# Nanobody variants against methionine sulfoxide reductase MsrA

Target, peptide methionine sulfoxide reductase MsrA from Pseudomonadota: MTQQAIFAGGCFWCVEAVFNQIKGVEKATSGYINGTTENPTYKEVCTGETGHAEAVKVEFDATVISYEKLLDIFFSIHNPTQLNHQGEDVGTQYRTGIYYLNDEQEQLANKKIAELQPHFAEKIVTEVLPAQTFYPAEDYHQGYLLQNPQNSYCNLVATPKFLKAKVKFEEIWK

Starting nanobody (VHH): QVQLQESGGGLVQAGGSLRLSCAASGNTDLTYAMGWYRQAPGKEREFVAAIAYQGYTLYADSVKGRFTISRDNAKNTVYLQMNSLKPEDTAVYYCASGRGEYWGQGTQVTVSS

A model of the two together, with the target as the first chain:
Amino acid sequence: MTQQAIFAGGCFWCVEAVFNQIKGVEKATSGYINGTTENPTYKEVCTGETGHAEAVKVEFDATVISYEKLLDIFFSIHNPTQLNHQGEDVGTQYRTGIYYLNDEQEQLANKKIAELQPHFAEKIVTEVLPAQTFYPAEDYHQGYLLQNPQNSYCNLVATPKFLKAKVKFEEIWK
Amino acid sequence: QVQLQESGGGLVQAGGSLRLSCAASGNTDLTYAMGWYRQAPGKEREFVAAIAYQGYTLYADSVKGRFTISRDNAKNTVYLQMNSLKPEDTAVYYCASGRGEYWGQGTQVTVSS
């Protein structure tokens, strides 16, 4: 049974690439969510004026992988204590967030945050909010990390995160 | 296509100051975050500072309180004011726009003791 989950953990290139490699994830799509404008472009979102977060929509087979496991992956691939930046990427579009589609997802997200908080010296600032309309990002953003090995940001920032995730989740890696 | 051009590098004695500029040219909307990176000989390129289009800033711990990043969106220009320079600040400084899509050629900063 295919379900959806929506996460914001900074730049969506790395987050998308990781989730697309997880057994039970059918597709991860980069996009924008929970802002105040309709049909935003990447350029508009980069201004920080649309209110949208960069996010990834994960379509998954709940008989193969649980939402709780997706939460484990999400929190392992970004710093959830950073407000209005992720690593070196500065701007409100890079905030940490979980945009739930039902009450169970909300409850599980809040439970996971409570369980993880003792492992962080600073407060987890991940927002847990109802999902608004998810707007897929432009086609060139989809699959960007693996298709653009020459990009300097990918080499310095995104690929190290991706490779670390591959090691950590080897048992469920495609 | 966007081109980034740094200026303002040079030789300075420890404790001195320099101001770097990065001007963007070409048909571009620079709504991206802009930043400065540096690379010392034999070292990996490291983050120095970044500024969002809205003006939010972020600094590496090694430069906090000494360096100030600013931008003039009307001129598509980003600045790095470097005060209280130390020999360990010696590096080639690179301007970047977006997530690594555009990089300048770099400007040398050399701080003598």

The site on MsrA included helical residues W13, Y42, K43, C46, T47 and Y153, strand residue E54, and a loop spanning H85 to Y94. The nanobody's CDR1 lay against target residues 42–47, CDR2 reached T47, G48 and the loop, and CDR3 placed R99 beside W13 and E54. Numbering is sequential along each chain, without an antibody scheme.

All structures and binding outcomes here came from computation, not experiment. Each variant was built from and compared with the incumbent, the best design up to that point.

## 1. T31N

T31N in CDR1 gave a poorer predicted binder. The threonine had hydrogen-bonded to the backbone of target K43 and rested against T47. Asparagine kept only the T47 contact, and binder Y56 also lost touch with target T92. The missing hydrogen bond was a plausible cause, and the starting design stayed.

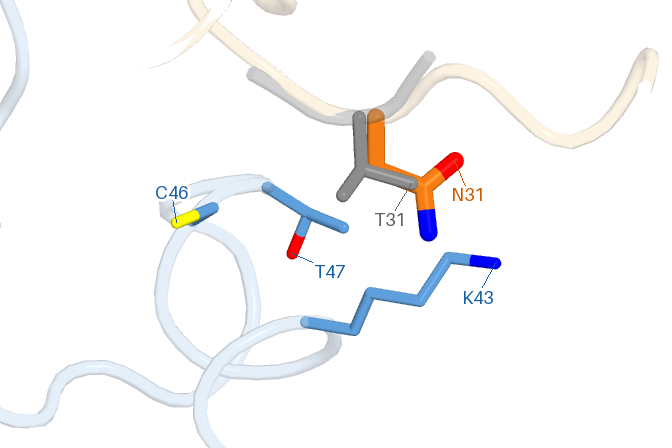
T31N beside target K43, C46 and T47, with the old side chain gray, the new one orange and target residues blue. Only one of the repeated predictions is pictured each time, with dashes for its possible hydrogen bonds; the text follows the consensus of the predictions, so the two can differ.

## 2. D29L and R99E

With D29L and R99E, the modelled interaction became far weaker, and no reliable binding arrangement emerged. Binder D29 had formed a salt bridge with target K43. Binder R99 had formed one with E54 while hydrogen-bonding to Y42 and lying among C11, W13 and Y153. Leucine removed one charge and glutamate reversed the other, so either could have contributed. Both were discarded.

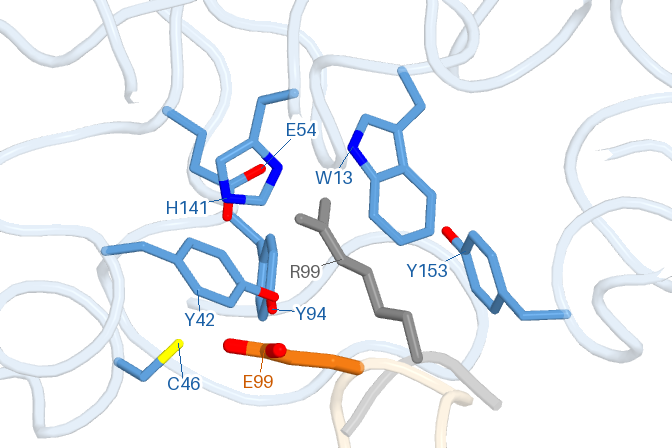
R99E laid onto the earlier design's pose, with target W13, Y42, E54 and neighbours.

## 3. T31N and R99F

Combining T31N with R99F underperformed badly in silico, leaving the nanobody's placement uncertain. Phenylalanine might suit the target's aromatic residues, but it cannot reproduce arginine's bonds to E54 and Y42. T31N alone had been less damaging, which pointed toward R99F or the combination. The incumbent was unchanged.

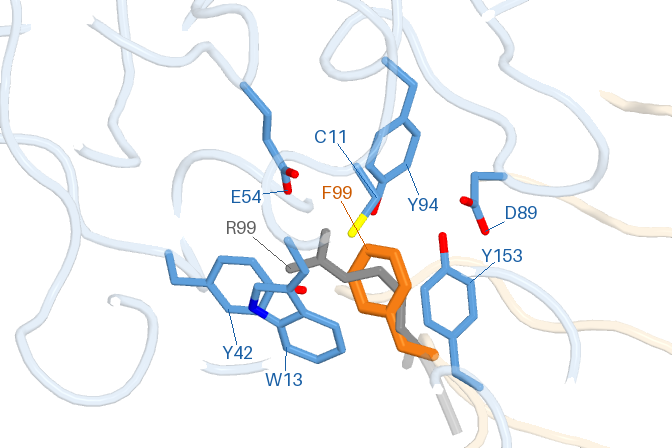
R99F among target residues including W13, Y42, E54 and Y153.

## 4. L58G and R99N

L58G with R99N made a much poorer predicted binder, with no dependable model of the complex, and was dropped. Glycine removed the CDR2 side chain that had covered target H85, E88 and V90. Asparagine lacked the reach and charge of R99. Their separate costs could not be resolved.

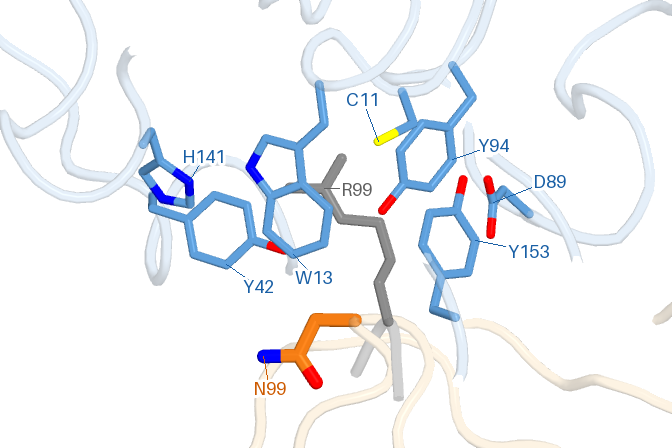
R99N laid onto the earlier design's pose, near target C11, W13, Y42 and Y153.

## 5. A50I and Y56I

The CDR2 replacements A50I and Y56I left the modelled interaction about as strong as before. Binder I50 settled against target V90, which alanine had only grazed, while position 56 exchanged target T92 for G91.

Elsewhere, binder Q54 gained a hydrogen bond to target Q93, and R99 bonded to target D89 and Y94. Binder Y32, L58 and R99 lost packing against target C46, E88 and Y42, respectively. Gains and losses apparently balanced, and the incumbent stayed.

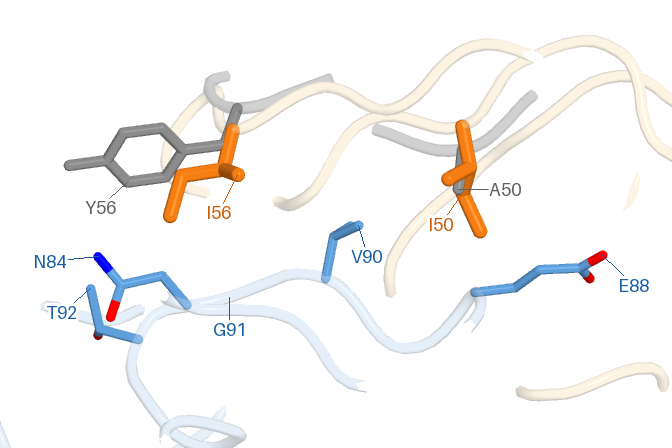
A50I and Y56I beside target N84, E88, V90, G91 and T92.

## 6. Y53A and Y56V

Y53A with Y56V underperformed by a wide margin in silico and was rejected. The CDR2 tyrosines had leaned on target T47 and T92, and the variant had no trustworthy docked structure. Shrinking both probably removed too much contact surface, although variant 5 had shown that Y56 could be replaced in another setting.

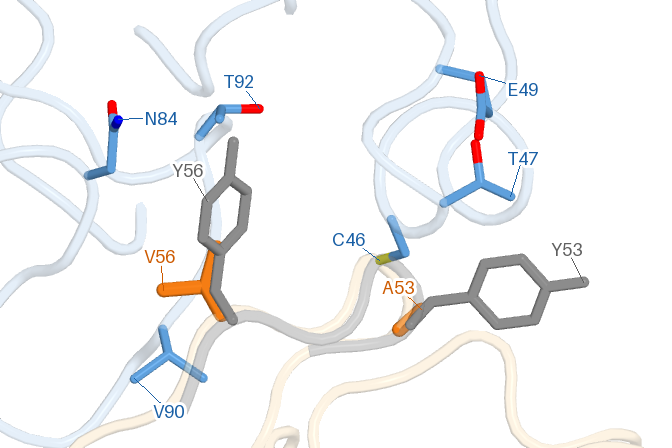
Y53A and Y56V with target residues including T47, E49, V90 and T92.

## 7. Y53H and L58D

The modelled interaction weakened sharply with Y53H and L58D, and the binding position became uncertain. Histidine offered target T47 a smaller, more polar ring. Aspartate put a negative charge where leucine had touched target V90 and the acidic E88, plausibly a mismatch. Neither replacement was kept.

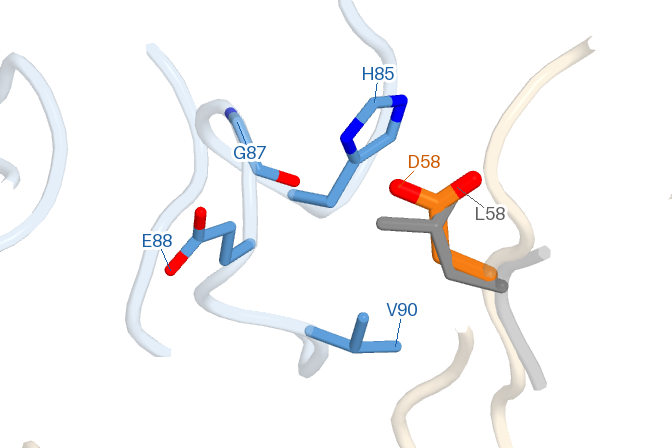
L58D near target H85, G87, E88 and V90.

## 8. Y32P and Y53W

Y32P together with Y53W was a far poorer predicted binder, lacking a credible bound orientation. Proline removed the ring that had met target Y42 and C46 and may have distorted CDR1. Tryptophan added bulk near target T47. Either could have been responsible, and the starting design remained the incumbent.

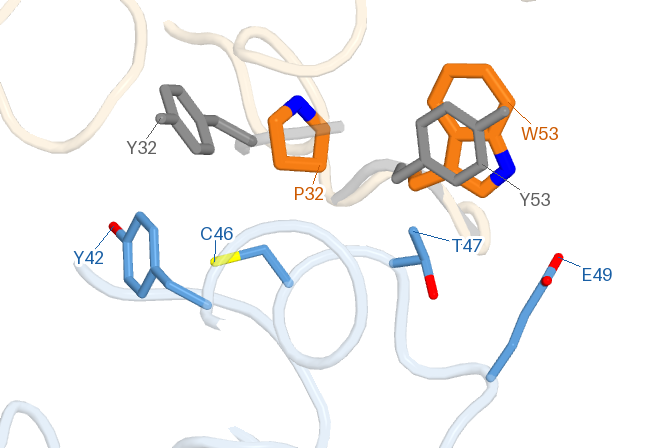
Y32P and Y53W facing target Y42, C46, T47 and E49.

## 9. A33S and G98P

A33S with G98P outperformed the incumbent in silico. Binder A33 had only brushed target V90, whereas the serine hydroxyl hydrogen-bonded to its backbone. In CDR3, G98 had made no lasting contact, and proline lightly touched target D89 and Y153. Binder W103 lost its contact with target S152.

The new bond, a stiffer CDR3, or both could explain the gain. This variant became the incumbent.

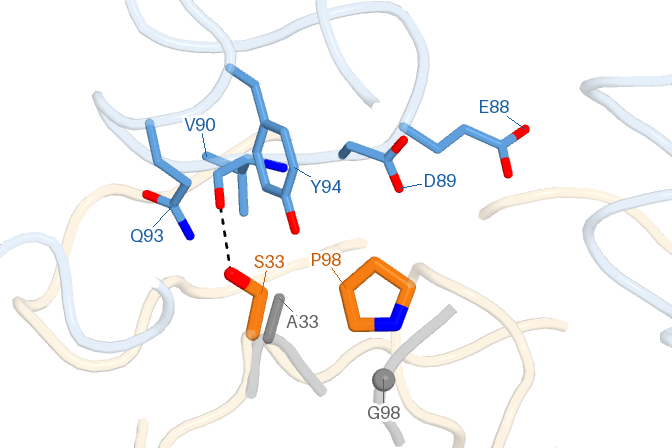
A33S and G98P near target E88, D89, V90, Q93 and Y94.

## 10. G100L

G100L made the modelled interaction stronger. The CDR3 glycine had been in marginal contact with target S152 and Y153, while leucine rested against target Y42. This replacement was made alone, so the gain belonged to it, probably through nonpolar contact with the aromatic ring. It was carried forward.

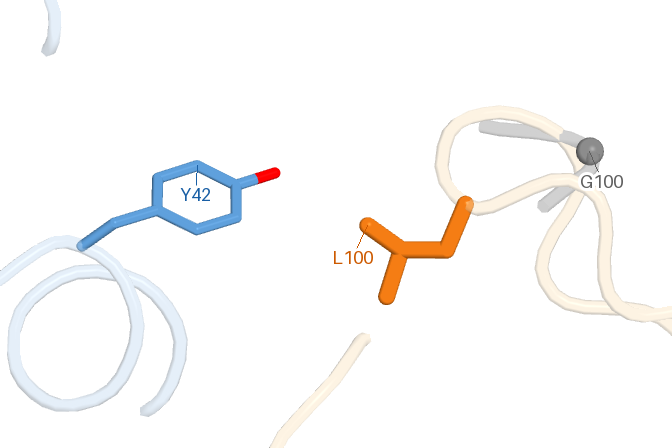
G100L beside target Y42, with the old binder laid onto the new pose.

## 11. Y53E and Y56L

Y53E and Y56L produced a poorer predicted binder. Binder Y53 had by now been touching target T47 and E49. Glutamate kept only T47, perhaps because E49 carried the same charge. Position 56 moved from target T92 to G91, and binder Q54 lost its hydrogen bond to the target G48 backbone. The pair was set aside.

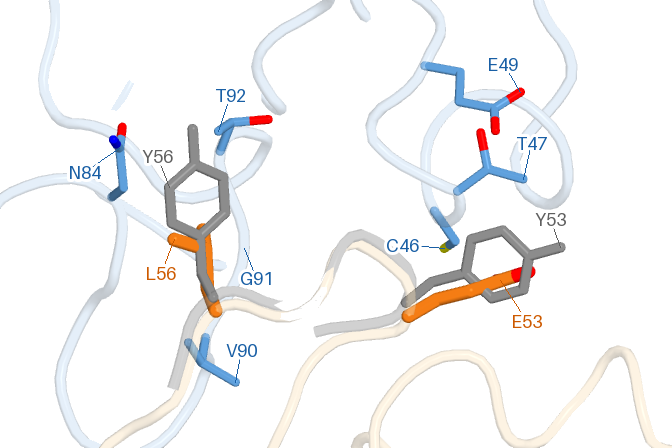
Y53E and Y56L with target residues including T47, E49, G91 and T92.

## 12. D29E and T57M

The variant carrying D29E and T57M performed about level with the incumbent in silico and was not adopted. Binder D29 only skimmed target K43 in this incumbent, and glutamate did likewise with the same charge. Methionine gave up T57's faint contact with target V90. Little seemed to be at stake in either exchange.

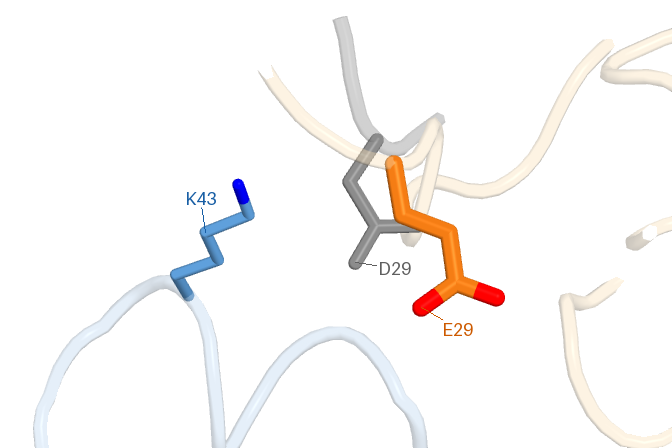
D29E next to target K43.

## 13. D29N and L58D

With D29N and L58D, the modelled interaction was much weaker, and the incumbent stayed. Neutral N29 drifted from target K43. Binder D58 only grazed the target loop, where leucine had sat firmly against H85 and E88, so lost packing and repulsion from E88 may have contributed.

Binder Y53 and E101 also lost contact with target T47 and N151. New contacts from binder Y37 to target E88 and L156, and from Q54 to the target T47 backbone, did not compensate.

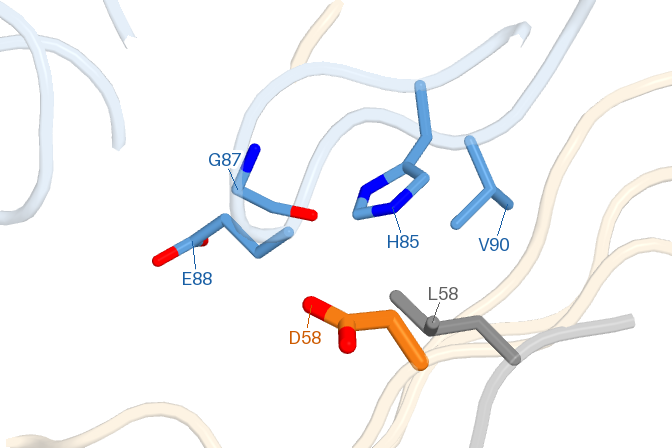
L58D alongside target H85, G87, E88 and V90.

## 14. T31N and Y32D

T31N with Y32D was a better predicted binder. Binder D32 kept tyrosine's contact with target C46 and hydrogen-bonded to Y42 and Y94, whose hydroxyls are natural partners for a carboxylate. Binder T31 had touched target K43 and T47 without a hydrogen bond in this incumbent. N31 bonded to the K43 backbone and lay against C46 and T47. Binder D29, S33 and Y37 also gained packing against target K43, V90 and E88, respectively.

T31N alone had hurt the starting design, so its effect may have depended on its neighbours. Y32D was never tested alone. Both entered the new incumbent.

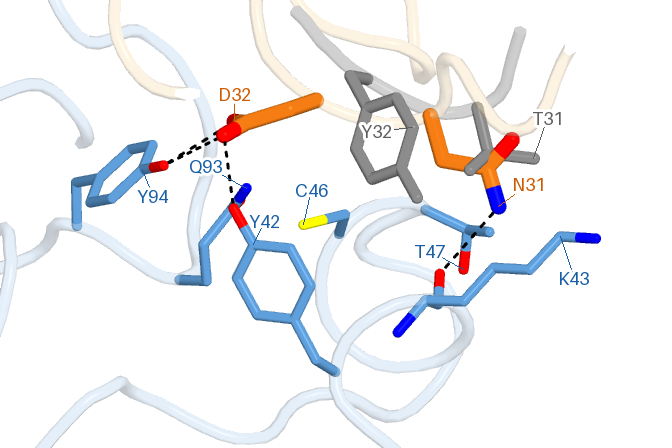
T31N and Y32D with target Y42, K43, C46, T47, Q93 and Y94.

## 15. T57E

T57E left the strength of the modelled interaction essentially unchanged. Threonine had scarcely reached target V90, and glutamate found no stable partner. As with T57M, this suggested a peripheral position. The incumbent kept its threonine.

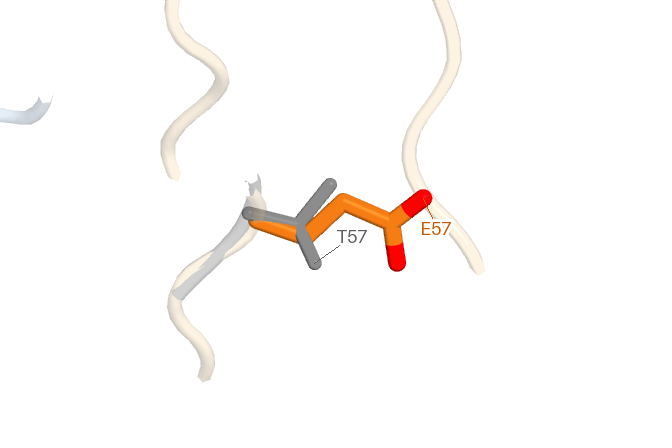
T57E, with no target residue close enough to be drawn.

## 16. D29R and D32Q

D29R with D32Q underperformed heavily in silico and was discarded. Arginine broke the salt bridge to target K43, substituting a like charge. Glutamine still touched target C46 but lost the hydrogen bonds to Y42 and Y94. Binder N31 also lost its hold on target K43, C46 and T47. New packing of binder A50 against target V90, and Y53 against E49, apparently could not offset the disruption of CDR1.

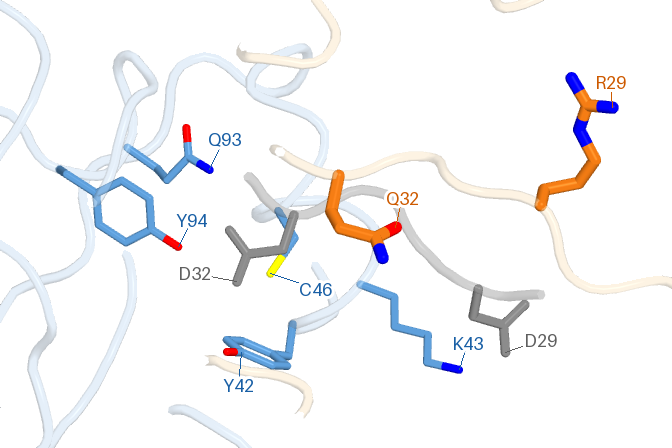
D29R and D32Q near target Y42, K43, C46, Q93 and Y94.

## 17. L58N

L58N alone gave a poorer predicted binder and was not retained. Leucine had lain against target H85 and V90. Asparagine traded those contacts for a hydrogen bond to the G87 backbone, while binder A50 gained contact with V90. Nonpolar coverage seemed worth more here than the bond, consistent with the glycine and aspartate variants.

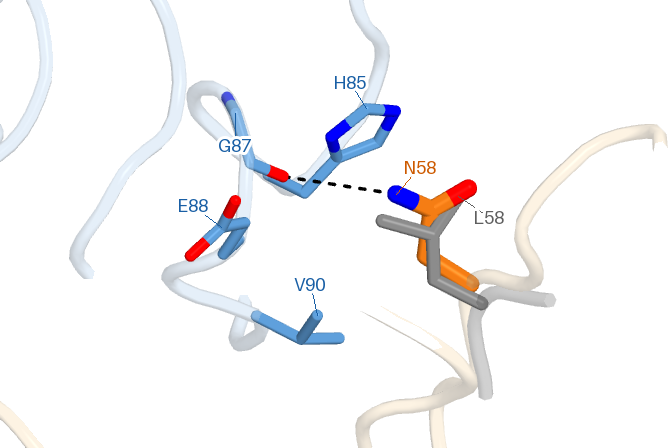
L58N beside target H85, G87, E88 and V90.

## 18. D32R and S33R

The modelled interaction grew far weaker with D32R and S33R. Binder R32 only brushed target K43 and C46, losing the bonds to Y42 and Y94. Binder R33 hydrogen-bonded to the target E88 backbone but gave up serine's fit against D89 and V90. Binder N31 lost target K43 and C46, and Y37 lost packing against E88, although L58 and W103 gained contact with target E88 and S152. Long, cationic side chains probably fitted this close-set region poorly, and the incumbent stayed.

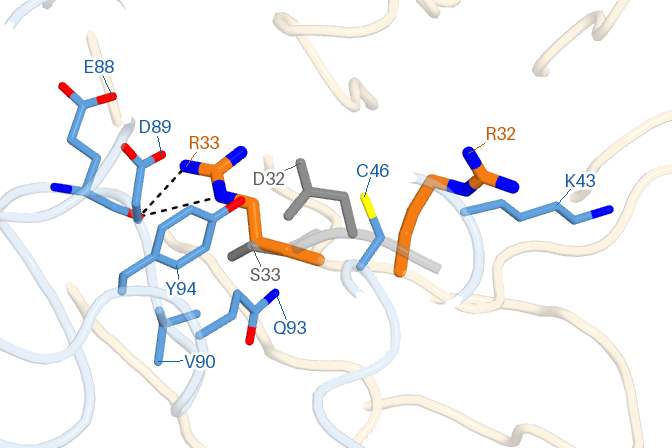
D32R and S33R among target residues including K43, C46, E88, D89 and V90.

## The final design and what the predictions favored

Variant 14 was the best overall, carrying T31N, Y32D, A33S, G98P and G100L. It was a far better predicted binder than the starting nanobody, with a confidently modelled interface.

Final sequence: QVQLQESGGGLVQAGGSLRLSCAASGNTDLNDSMGWYRQAPGKEREFVAAIAYQGYTLYADSVKGRFTISRDNAKNTVYLQMNSLKPEDTAVYYCASPRLEYWGQGTQVTVSS

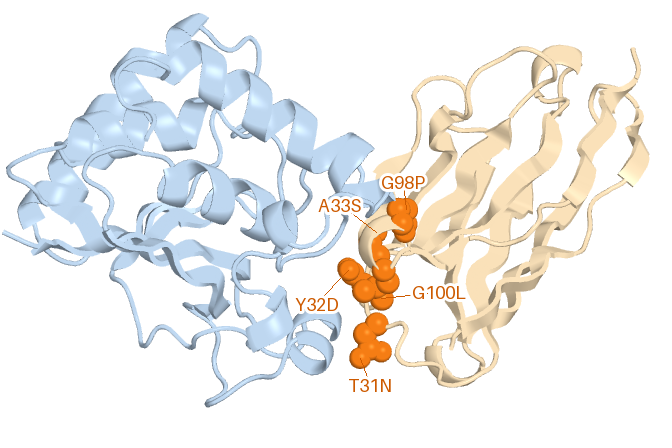
The final complex, with the target pale blue, the binder pale orange and side chains that differ from the start as orange spheres.

In CDR1, the predictions favored compact polar side chains: an acid at 29 for target K43, N31 paired with D32 for the K43 backbone and the hydroxyls of Y42 and Y94, and S33 for the V90 backbone.

In CDR3, they favored arginine at 99, lying among target C11, W13, Y42 and Y153 and salt-bridged to E54. Beside it, P98 accompanied a gain, nonpolar L100 covered target Y42, and E101 hydrogen-bonded to target N151 and S152.

In CDR2, they favored leucine at 58 against target H85 and V90, and tyrosine at 53 against T47. Binder Q54 bonded to the target G48 backbone, while framework Y37 and F47 met target E88. Position 57 tolerated change, as did 56 when isoleucine accompanied A50I.

The clearest change to avoid was a polar residue at 58. Replacing R99 or Y53, removing the acid at 29, and putting arginines at 32 and 33 also accompanied weaker predicted binding, though each was seen only in variants with more than one replacement.